# An antibody Fv against a Flammeovirga DUF4911 protein

A lone arginine, long and positively charged, stands out in a binding site otherwise rich in leucines. It belongs to the target, a DUF4911 domain-containing protein from Flammeovirga, of which the sequence here may be a single domain. All structures and changes in binding described below are computed, not measured.

Target sequence: MSIYHSLFDLMLGKWMLFHNKNYPSGKILKITTAWIDYLNTYQLSITIQQTEQESTLVRIPLEYDSEDYYIKLLRGSLGVLFDSKEELDEELVSQH

Starting Fv: VH: QVQLQQSGGGSVKPGGSLKLSCSASGFKVSNYKMSWVRQTPEKRLEWVASMAYADYSDYPDTVKGRFTISRDTVKNIVYLQMSSLRSEDTAMYYCVRSGVFGSYWGQGTTVTVSS VL: DVLLTQTPLSLPVSLGEQASISCRSSQSLLDSQGDNLLEWYLQKPGQSPKLLIYKASNRFSGVPDRFSGSGSGTDFTLKISRVEAEDLGIYYCFQDLKLPYTFGGGTKLEIK

Residues marked HC or LC belong to the antibody's heavy or light chain, and all others, including that arginine, Arg75, belong to the target. Numbering is sequential along each chain. Every mutant is made from, and compared with, the best design so far, called the template.

## The CDR-L1 edge and the heavy-chain loops

Is it true or false that changing LC serine 32 to tyrosine strengthens binding?

Prediction: False; modelled binding is essentially unchanged. In CDR-L1, the serine hydrogen-bonds to the backbone of Pro61. Tyrosine gives up that bond and rests against Pro61 and Glu63, apparently an even trade. The template keeps serine.

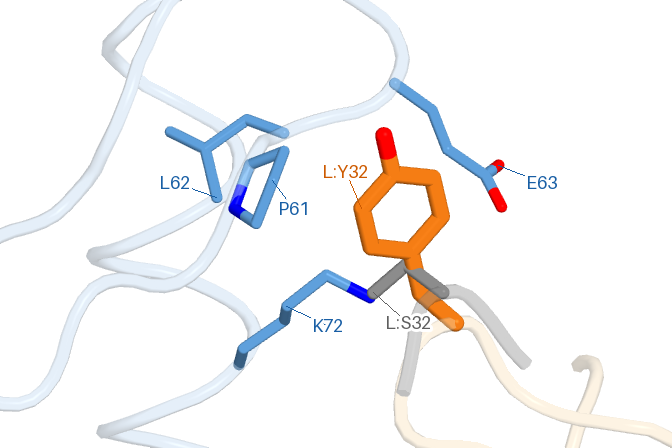
LC serine 32 to tyrosine near Pro61 and Glu63, with the old side chain gray, the new one orange and target residues blue. Dashes in these pictures mark polar contacts in a single prediction; the text goes by what most predictions agree on, which may be fewer bonds.

Is HC tyrosine 56 to proline favourable or unfavourable for binding?

Prediction: Strongly unfavourable. This CDR-H2 tyrosine lies against Leu74 and Arg75, whereas the mutant cannot be placed reliably on the target. Proline removes the broad ring and restricts the backbone, and either effect could unsettle the loop. Tyrosine stays.

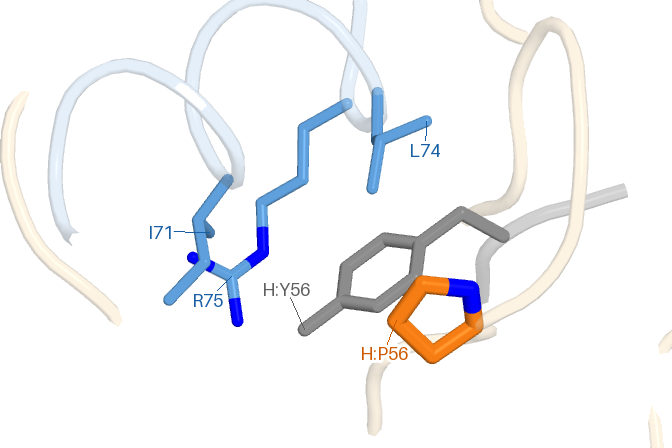
HC tyrosine 56 to proline, shown with Ile71, Leu74 and Arg75.

What is HC phenylalanine 101 to histidine likely to do to binding?

Prediction: Likely diminish it greatly. The phenylalanine extends from CDR-H3 to meet Leu17, Leu92 and Gln95. With histidine, no dependable binding arrangement emerges. A smaller, more polar ring is probably a poor partner for two leucines, and the substitution is dropped.

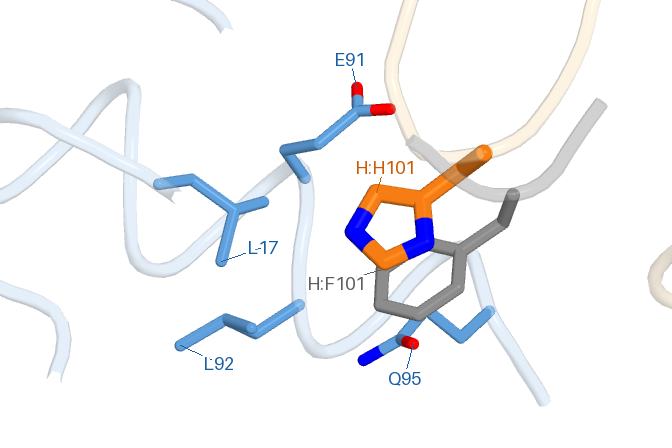
HC phenylalanine 101 to histidine beside Leu17, Leu92 and Gln95.

Is the HC aspartate 58 to asparagine mutant an upgrade or a downgrade?

Prediction: A severe downgrade. The CDR-H2 aspartate sits against Arg75 and forms a salt bridge with it, while the mutant's position on the target is uncertain. Asparagine is nearly the same size but neutral, which suggests that the charge is what matters. Aspartate remains.

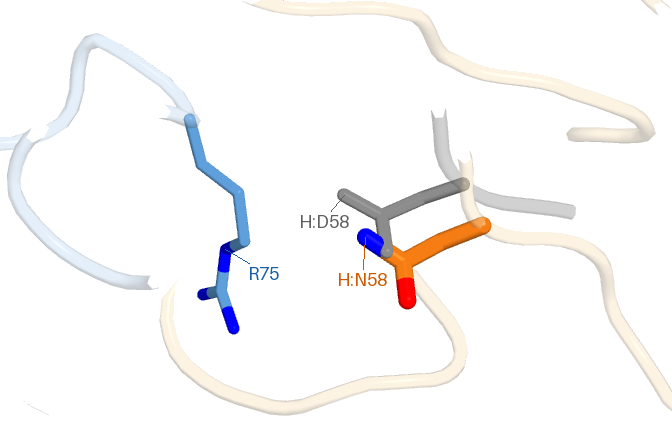
HC aspartate 58 to asparagine next to Arg75.

True or false: does HC glycine 99 to glutamate strengthen binding?

Prediction: False; computed binding gets much weaker. The glycine, in CDR-H3, only grazes His19 and Val80, and the glutamate mutant yields no trustworthy complex. There may be no room for a long, charged side chain, or the loop may need glycine's flexibility. The template is unchanged.

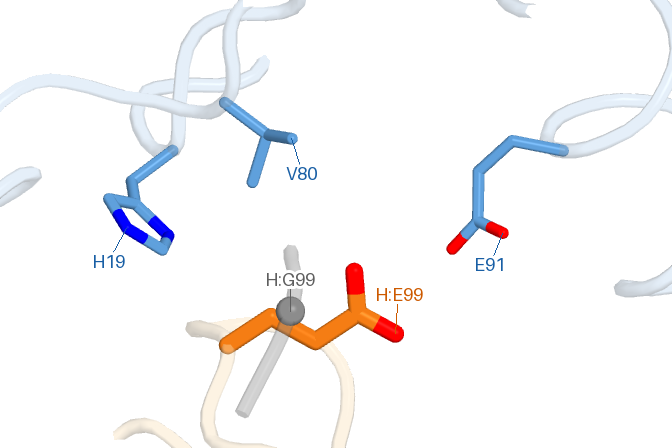
HC glycine 99 to glutamate, laid onto the earlier design's pose, with His19, Val80 and Glu91.

Would HC phenylalanine 101 to leucine be favourable or unfavourable?

Prediction: Very unfavourable. The ring that meets Leu17, Leu92 and Gln95 is gone, and the model no longer settles on a convincing complex. Leucine is hydrophobic too, so together with histidine it suggests that this spot needs both reach and a nonpolar surface. Phenylalanine is retained.

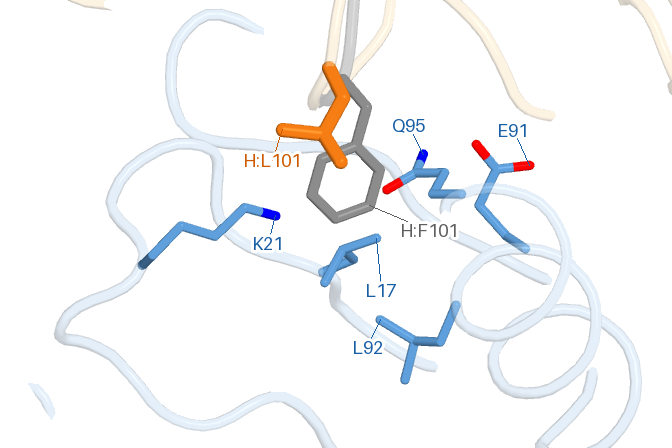
HC phenylalanine 101 to leucine, with Leu17, Leu92 and Gln95 among the residues drawn.

How is HC alanine 52 to methionine likely to affect binding?

Prediction: It likely diminishes it sharply. The alanine's methyl group, in CDR-H2, tucks against Arg75. With methionine the docking becomes uncertain, perhaps because the longer chain crowds the arginine. Alanine stays.

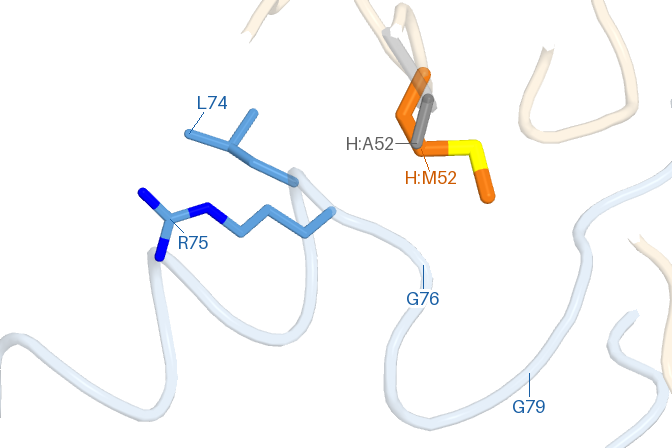
HC alanine 52 to methionine near Leu74, Arg75 and Gly76.

## Around Arg75, His19 and Lys21

For binding, is LC tyrosine 101 to phenylalanine an upgrade or a downgrade?

Prediction: A downgrade. This CDR-L3 tyrosine just brushes Arg75, and phenylalanine makes no consistent contact with the target. Only the hydroxyl is removed, so it may help to hold the arginine or the neighbouring loops, though so faint a contact cannot establish that. Tyrosine is kept.

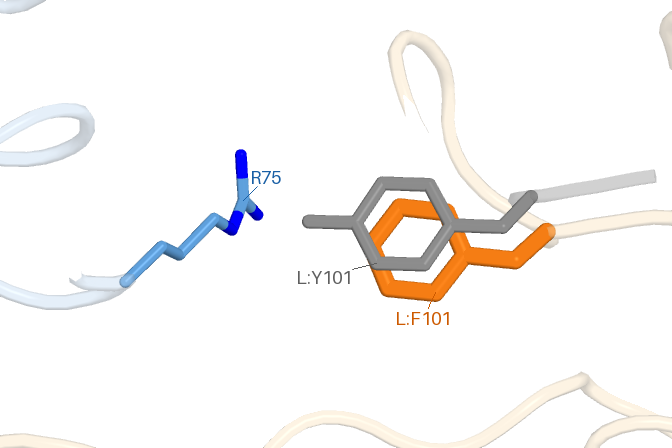
LC tyrosine 101 to phenylalanine beside Arg75.

Is it true that HC glycine 99 to lysine strengthens binding?

Prediction: False; binding is expected to be far weaker. Glycine's light touch on His19 and Val80 gives way to a complex that cannot be modelled with confidence. Since both charges fare badly, bulk or backbone shape is a likelier cause than the sign of the charge. Glycine remains.

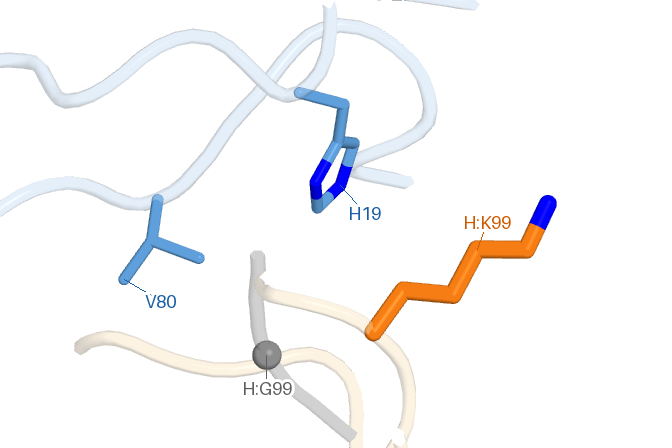
HC glycine 99 to lysine, shown with His19 and Val80.

Does HC alanine 52 to lysine look favourable or unfavourable?

Prediction: Highly unfavourable. Alanine fits against Arg75, but the lysine mutant finds no reliable placement. Repulsion from the arginine may contribute, although neutral methionine does very poorly too, making limited space the simpler shared explanation. The template keeps alanine.

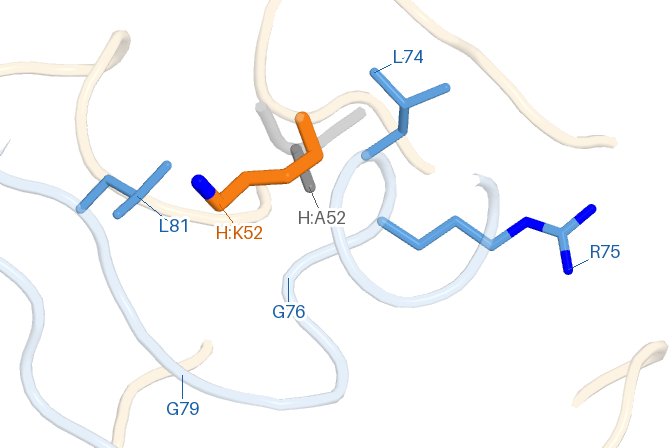
HC alanine 52 to lysine near Leu74, Arg75 and Leu81.

What is LC asparagine 58 to threonine likely to do to binding?

Prediction: Likely little or nothing. The CDR-L2 asparagine scarcely reaches Lys21, and threonine has no lasting target contact. Elsewhere, LC Ser32 comes to rest on Glu63. This peripheral position seems to accept either small polar residue, and the substitution is not carried forward.

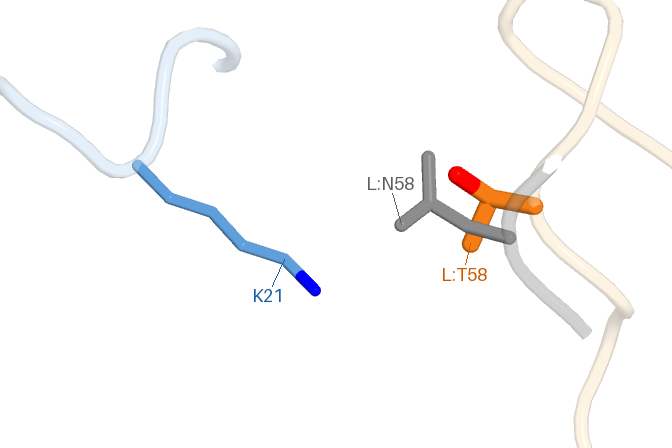
LC asparagine 58 to threonine near Lys21.

## The patch around Leu10, Leu74 and Leu81

Is HC alanine 54 to leucine an upgrade or a downgrade for binding?

Prediction: An upgrade. From CDR-H2, alanine makes only glancing contact with Leu10 and Leu74, whereas leucine packs against both. The larger nonpolar side chain probably fills unused space and shields these helix residues from water. This mutant becomes the template.

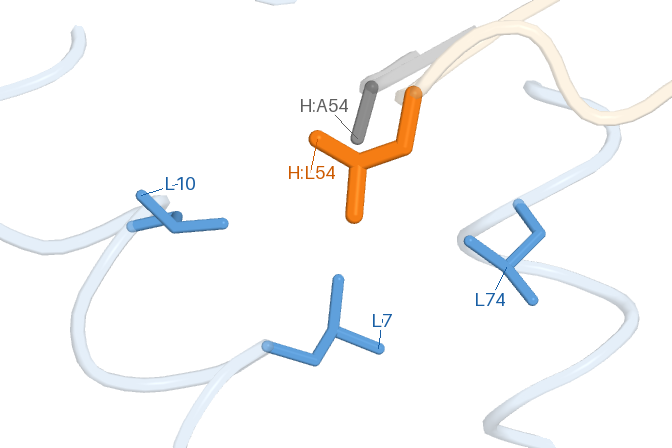
HC alanine 54 to leucine with Leu7, Leu10 and Leu74.

True or false: does HC asparagine 31 to serine strengthen binding?

Prediction: True; modelled binding improves. In the template, this CDR-H1 asparagine leans on Phe82 and hydrogen-bonds to Glu87. Serine trades both for a hydrogen bond to the backbone of Leu81.

HC Tyr53 adjusts too. It gains packing against Leu10 and Gly76 and a bond to the Gly79 backbone, while losing its bond to the Leu10 backbone and its contact with Met11. LC Gln33 loses a backbone hydrogen bond to Asn20. The shorter serine may let the heavy chain sit more snugly on the target's strand, and it joins HC Leu54 in the template.

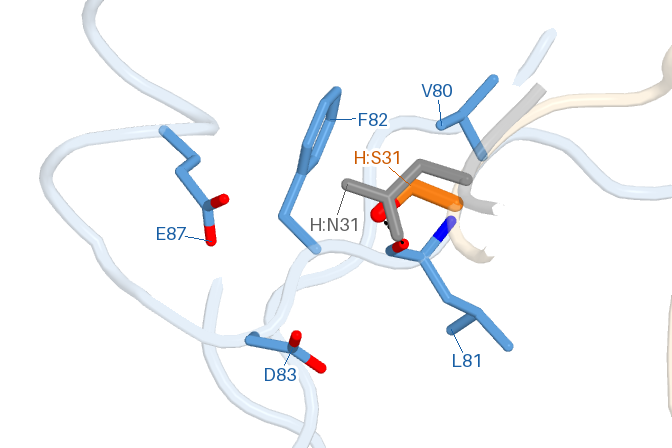
HC asparagine 31 to serine beside Leu81, Phe82 and Glu87.

Is HC tyrosine 53 to tryptophan favourable or unfavourable?

Prediction: Favourable. The CDR-H2 tyrosine contacts Leu7, Leu10, Leu74, Gly76 and Leu81, hydrogen-bonds to the Gly79 backbone, and pairs backbone to backbone with Leu74. Tryptophan preserves all of this and also reaches Met11, Met16 and Leu78. Its double ring seems to fill the hydrophobic pocket more fully, while its ring NH can still donate a hydrogen bond.

Elsewhere, LC Ser61 gains a bond to the Ser94 backbone and HC Leu54 loses touch with Leu7. Tryptophan is carried into the template.

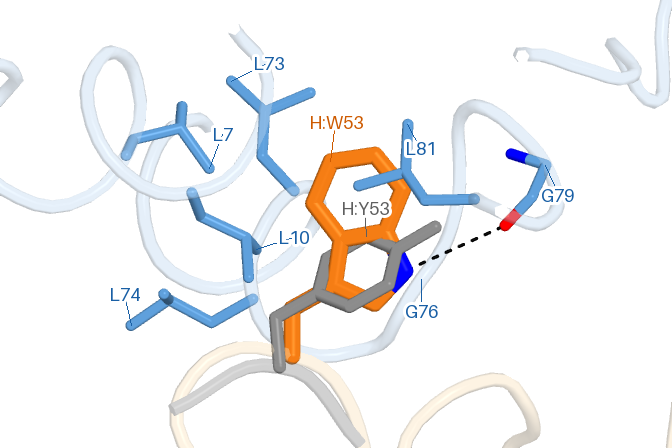
HC tyrosine 53 to tryptophan among Leu7, Leu10, Leu74, Gly79 and Leu81.

What effect is HC leucine 54 to threonine likely to have on binding?

Prediction: It likely diminishes it greatly. Leucine covers Ser6, Leu10 and Leu74. Threonine keeps only Leu74, adding a hydrogen bond to its backbone. Meanwhile, HC Trp53 loses its Met16 contact and its backbone bond to Leu74, and HC Lys33 loses its bond to the Arg75 backbone, although LC Gln33 now touches Asn20.

As with alanine, a short side chain seems to leave the patch poorly covered, and the new polar bond does not compensate. Leucine stays.

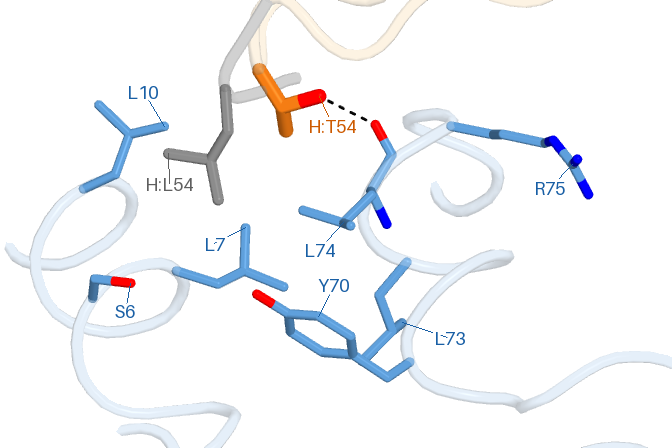
HC leucine 54 to threonine with Ser6, Leu10, Leu74 and Arg75.

## Aromatic residues of the antibody

On the present template, is HC phenylalanine 101 to leucine an upgrade or a downgrade?

Prediction: A downgrade. Phenylalanine now spans Leu17, Glu91, Leu92 and Gln95, while leucine touches only Gln95. Hydrogen bonds from LC Lys55 to His19 and from LC Ser61 to the Ser94 backbone also disappear. The loss is milder than on the starting design, perhaps because the other contacts now hold the complex better, but leucine still seems too short. Phenylalanine remains.

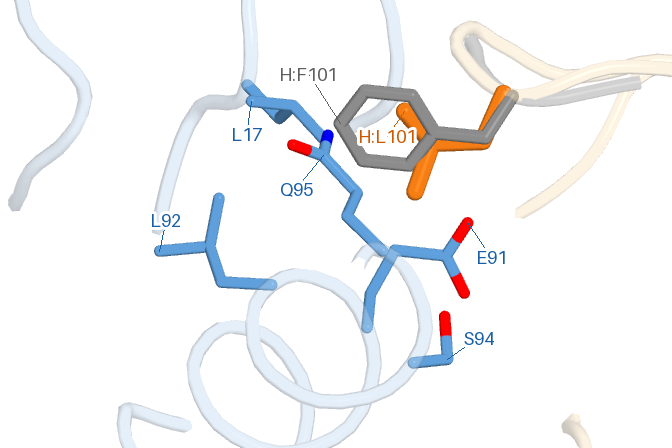
HC phenylalanine 101 to leucine near Leu17, Glu91, Leu92 and Gln95.

Is it true or false that HC tyrosine 56 to phenylalanine strengthens binding?

Prediction: False; computed binding gets weaker. Both rings lie against Ile71, Leu74 and Arg75, so the visible differences are indirect. HC Ser31 swaps its bond to the Leu81 backbone for contact with Phe82, and HC Trp53 exchanges Met16 and Gly76 for Leu73. The hydroxyl may help to position the loop, though its own contacts do not show how. Tyrosine is retained.

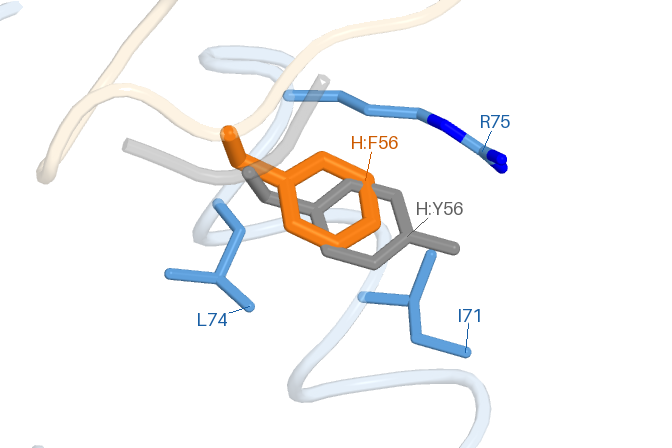
HC tyrosine 56 to phenylalanine beside Ile71, Leu74 and Arg75.

Would LC phenylalanine 60 to tryptophan be favourable or unfavourable?

Prediction: Unfavourable. Neither residue at this CDR-L2 position makes persistent contact with the target. Even so, HC Phe101 loses its packing against Glu91 and Leu92, and LC Lys55 loses a hydrogen bond to His19. The bulkier ring may nudge the nearby loops out of place. The template keeps phenylalanine.

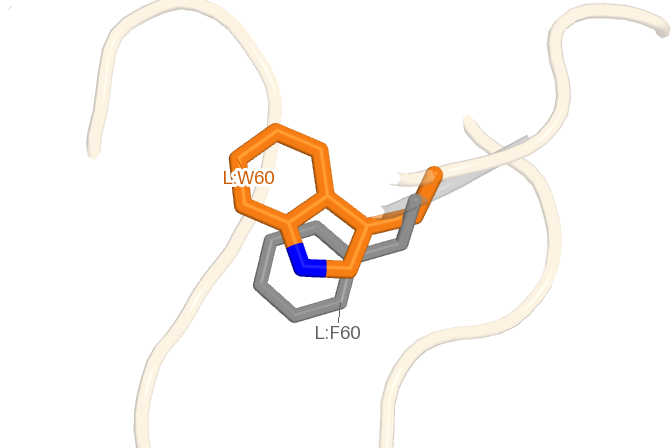
LC phenylalanine 60 to tryptophan, with the old binder laid onto the new pose and no target residue close enough to draw.

## The interface as a whole

The best design carries three HC substitutions: asparagine 31 to serine, tyrosine 53 to tryptophan and alanine 54 to leucine. It is predicted to bind far better than the starting Fv, and its interface is modelled with confidence.

Final Fv: VH: QVQLQQSGGGSVKPGGSLKLSCSASGFKVSSYKMSWVRQTPEKRLEWVASMAWLDYSDYPDTVKGRFTISRDTVKNIVYLQMSSLRSEDTAMYYCVRSGVFGSYWGQGTTVTVSS VL: DVLLTQTPLSLPVSLGEQASISCRSSQSLLDSQGDNLLEWYLQKPGQSPKLLIYKASNRFSGVPDRFSGSGSGTDFTLKISRVEAEDLGIYYCFQDLKLPYTFGGGTKLEIK

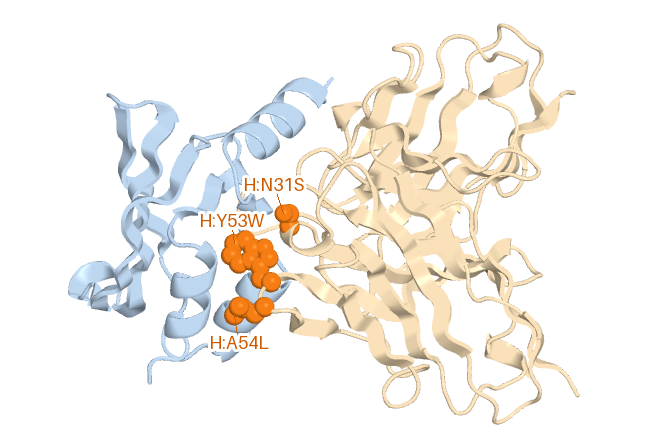
The whole final complex, with the target pale blue, the binder pale orange and the side chains that differ from the start as orange spheres.

The predictions favour generous hydrophobic coverage of the patch around Leu10, Leu74 and Leu81, with tryptophan at HC 53, leucine at HC 54 and a small hydrogen-bonding serine at HC 31. Around Arg75, they favour a negative charge at HC 58, a compact alanine at HC 52, and tyrosines at HC 56 and LC 101. In CDR-H3, they favour glycine at HC 99 and phenylalanine at HC 101, reaching Leu17 and Leu92.

The modelled interface also includes salt bridges from HC Lys28 to Asp83 and Glu87 and from HC Arg97 to Glu91, along with packing by HC Tyr32 and HC Val100, though none of these positions is varied. The substitutions tried at LC 32 and LC 58 make little predicted difference.

The changes the predictions argue against are long side chains at HC 52 or HC 99, a short polar one at HC 54, proline at HC 56 and extra bulk at LC 60. They likewise discourage removing the charge at HC 58, the hydroxyl at HC 56 or LC 101, or the large nonpolar ring at HC 101.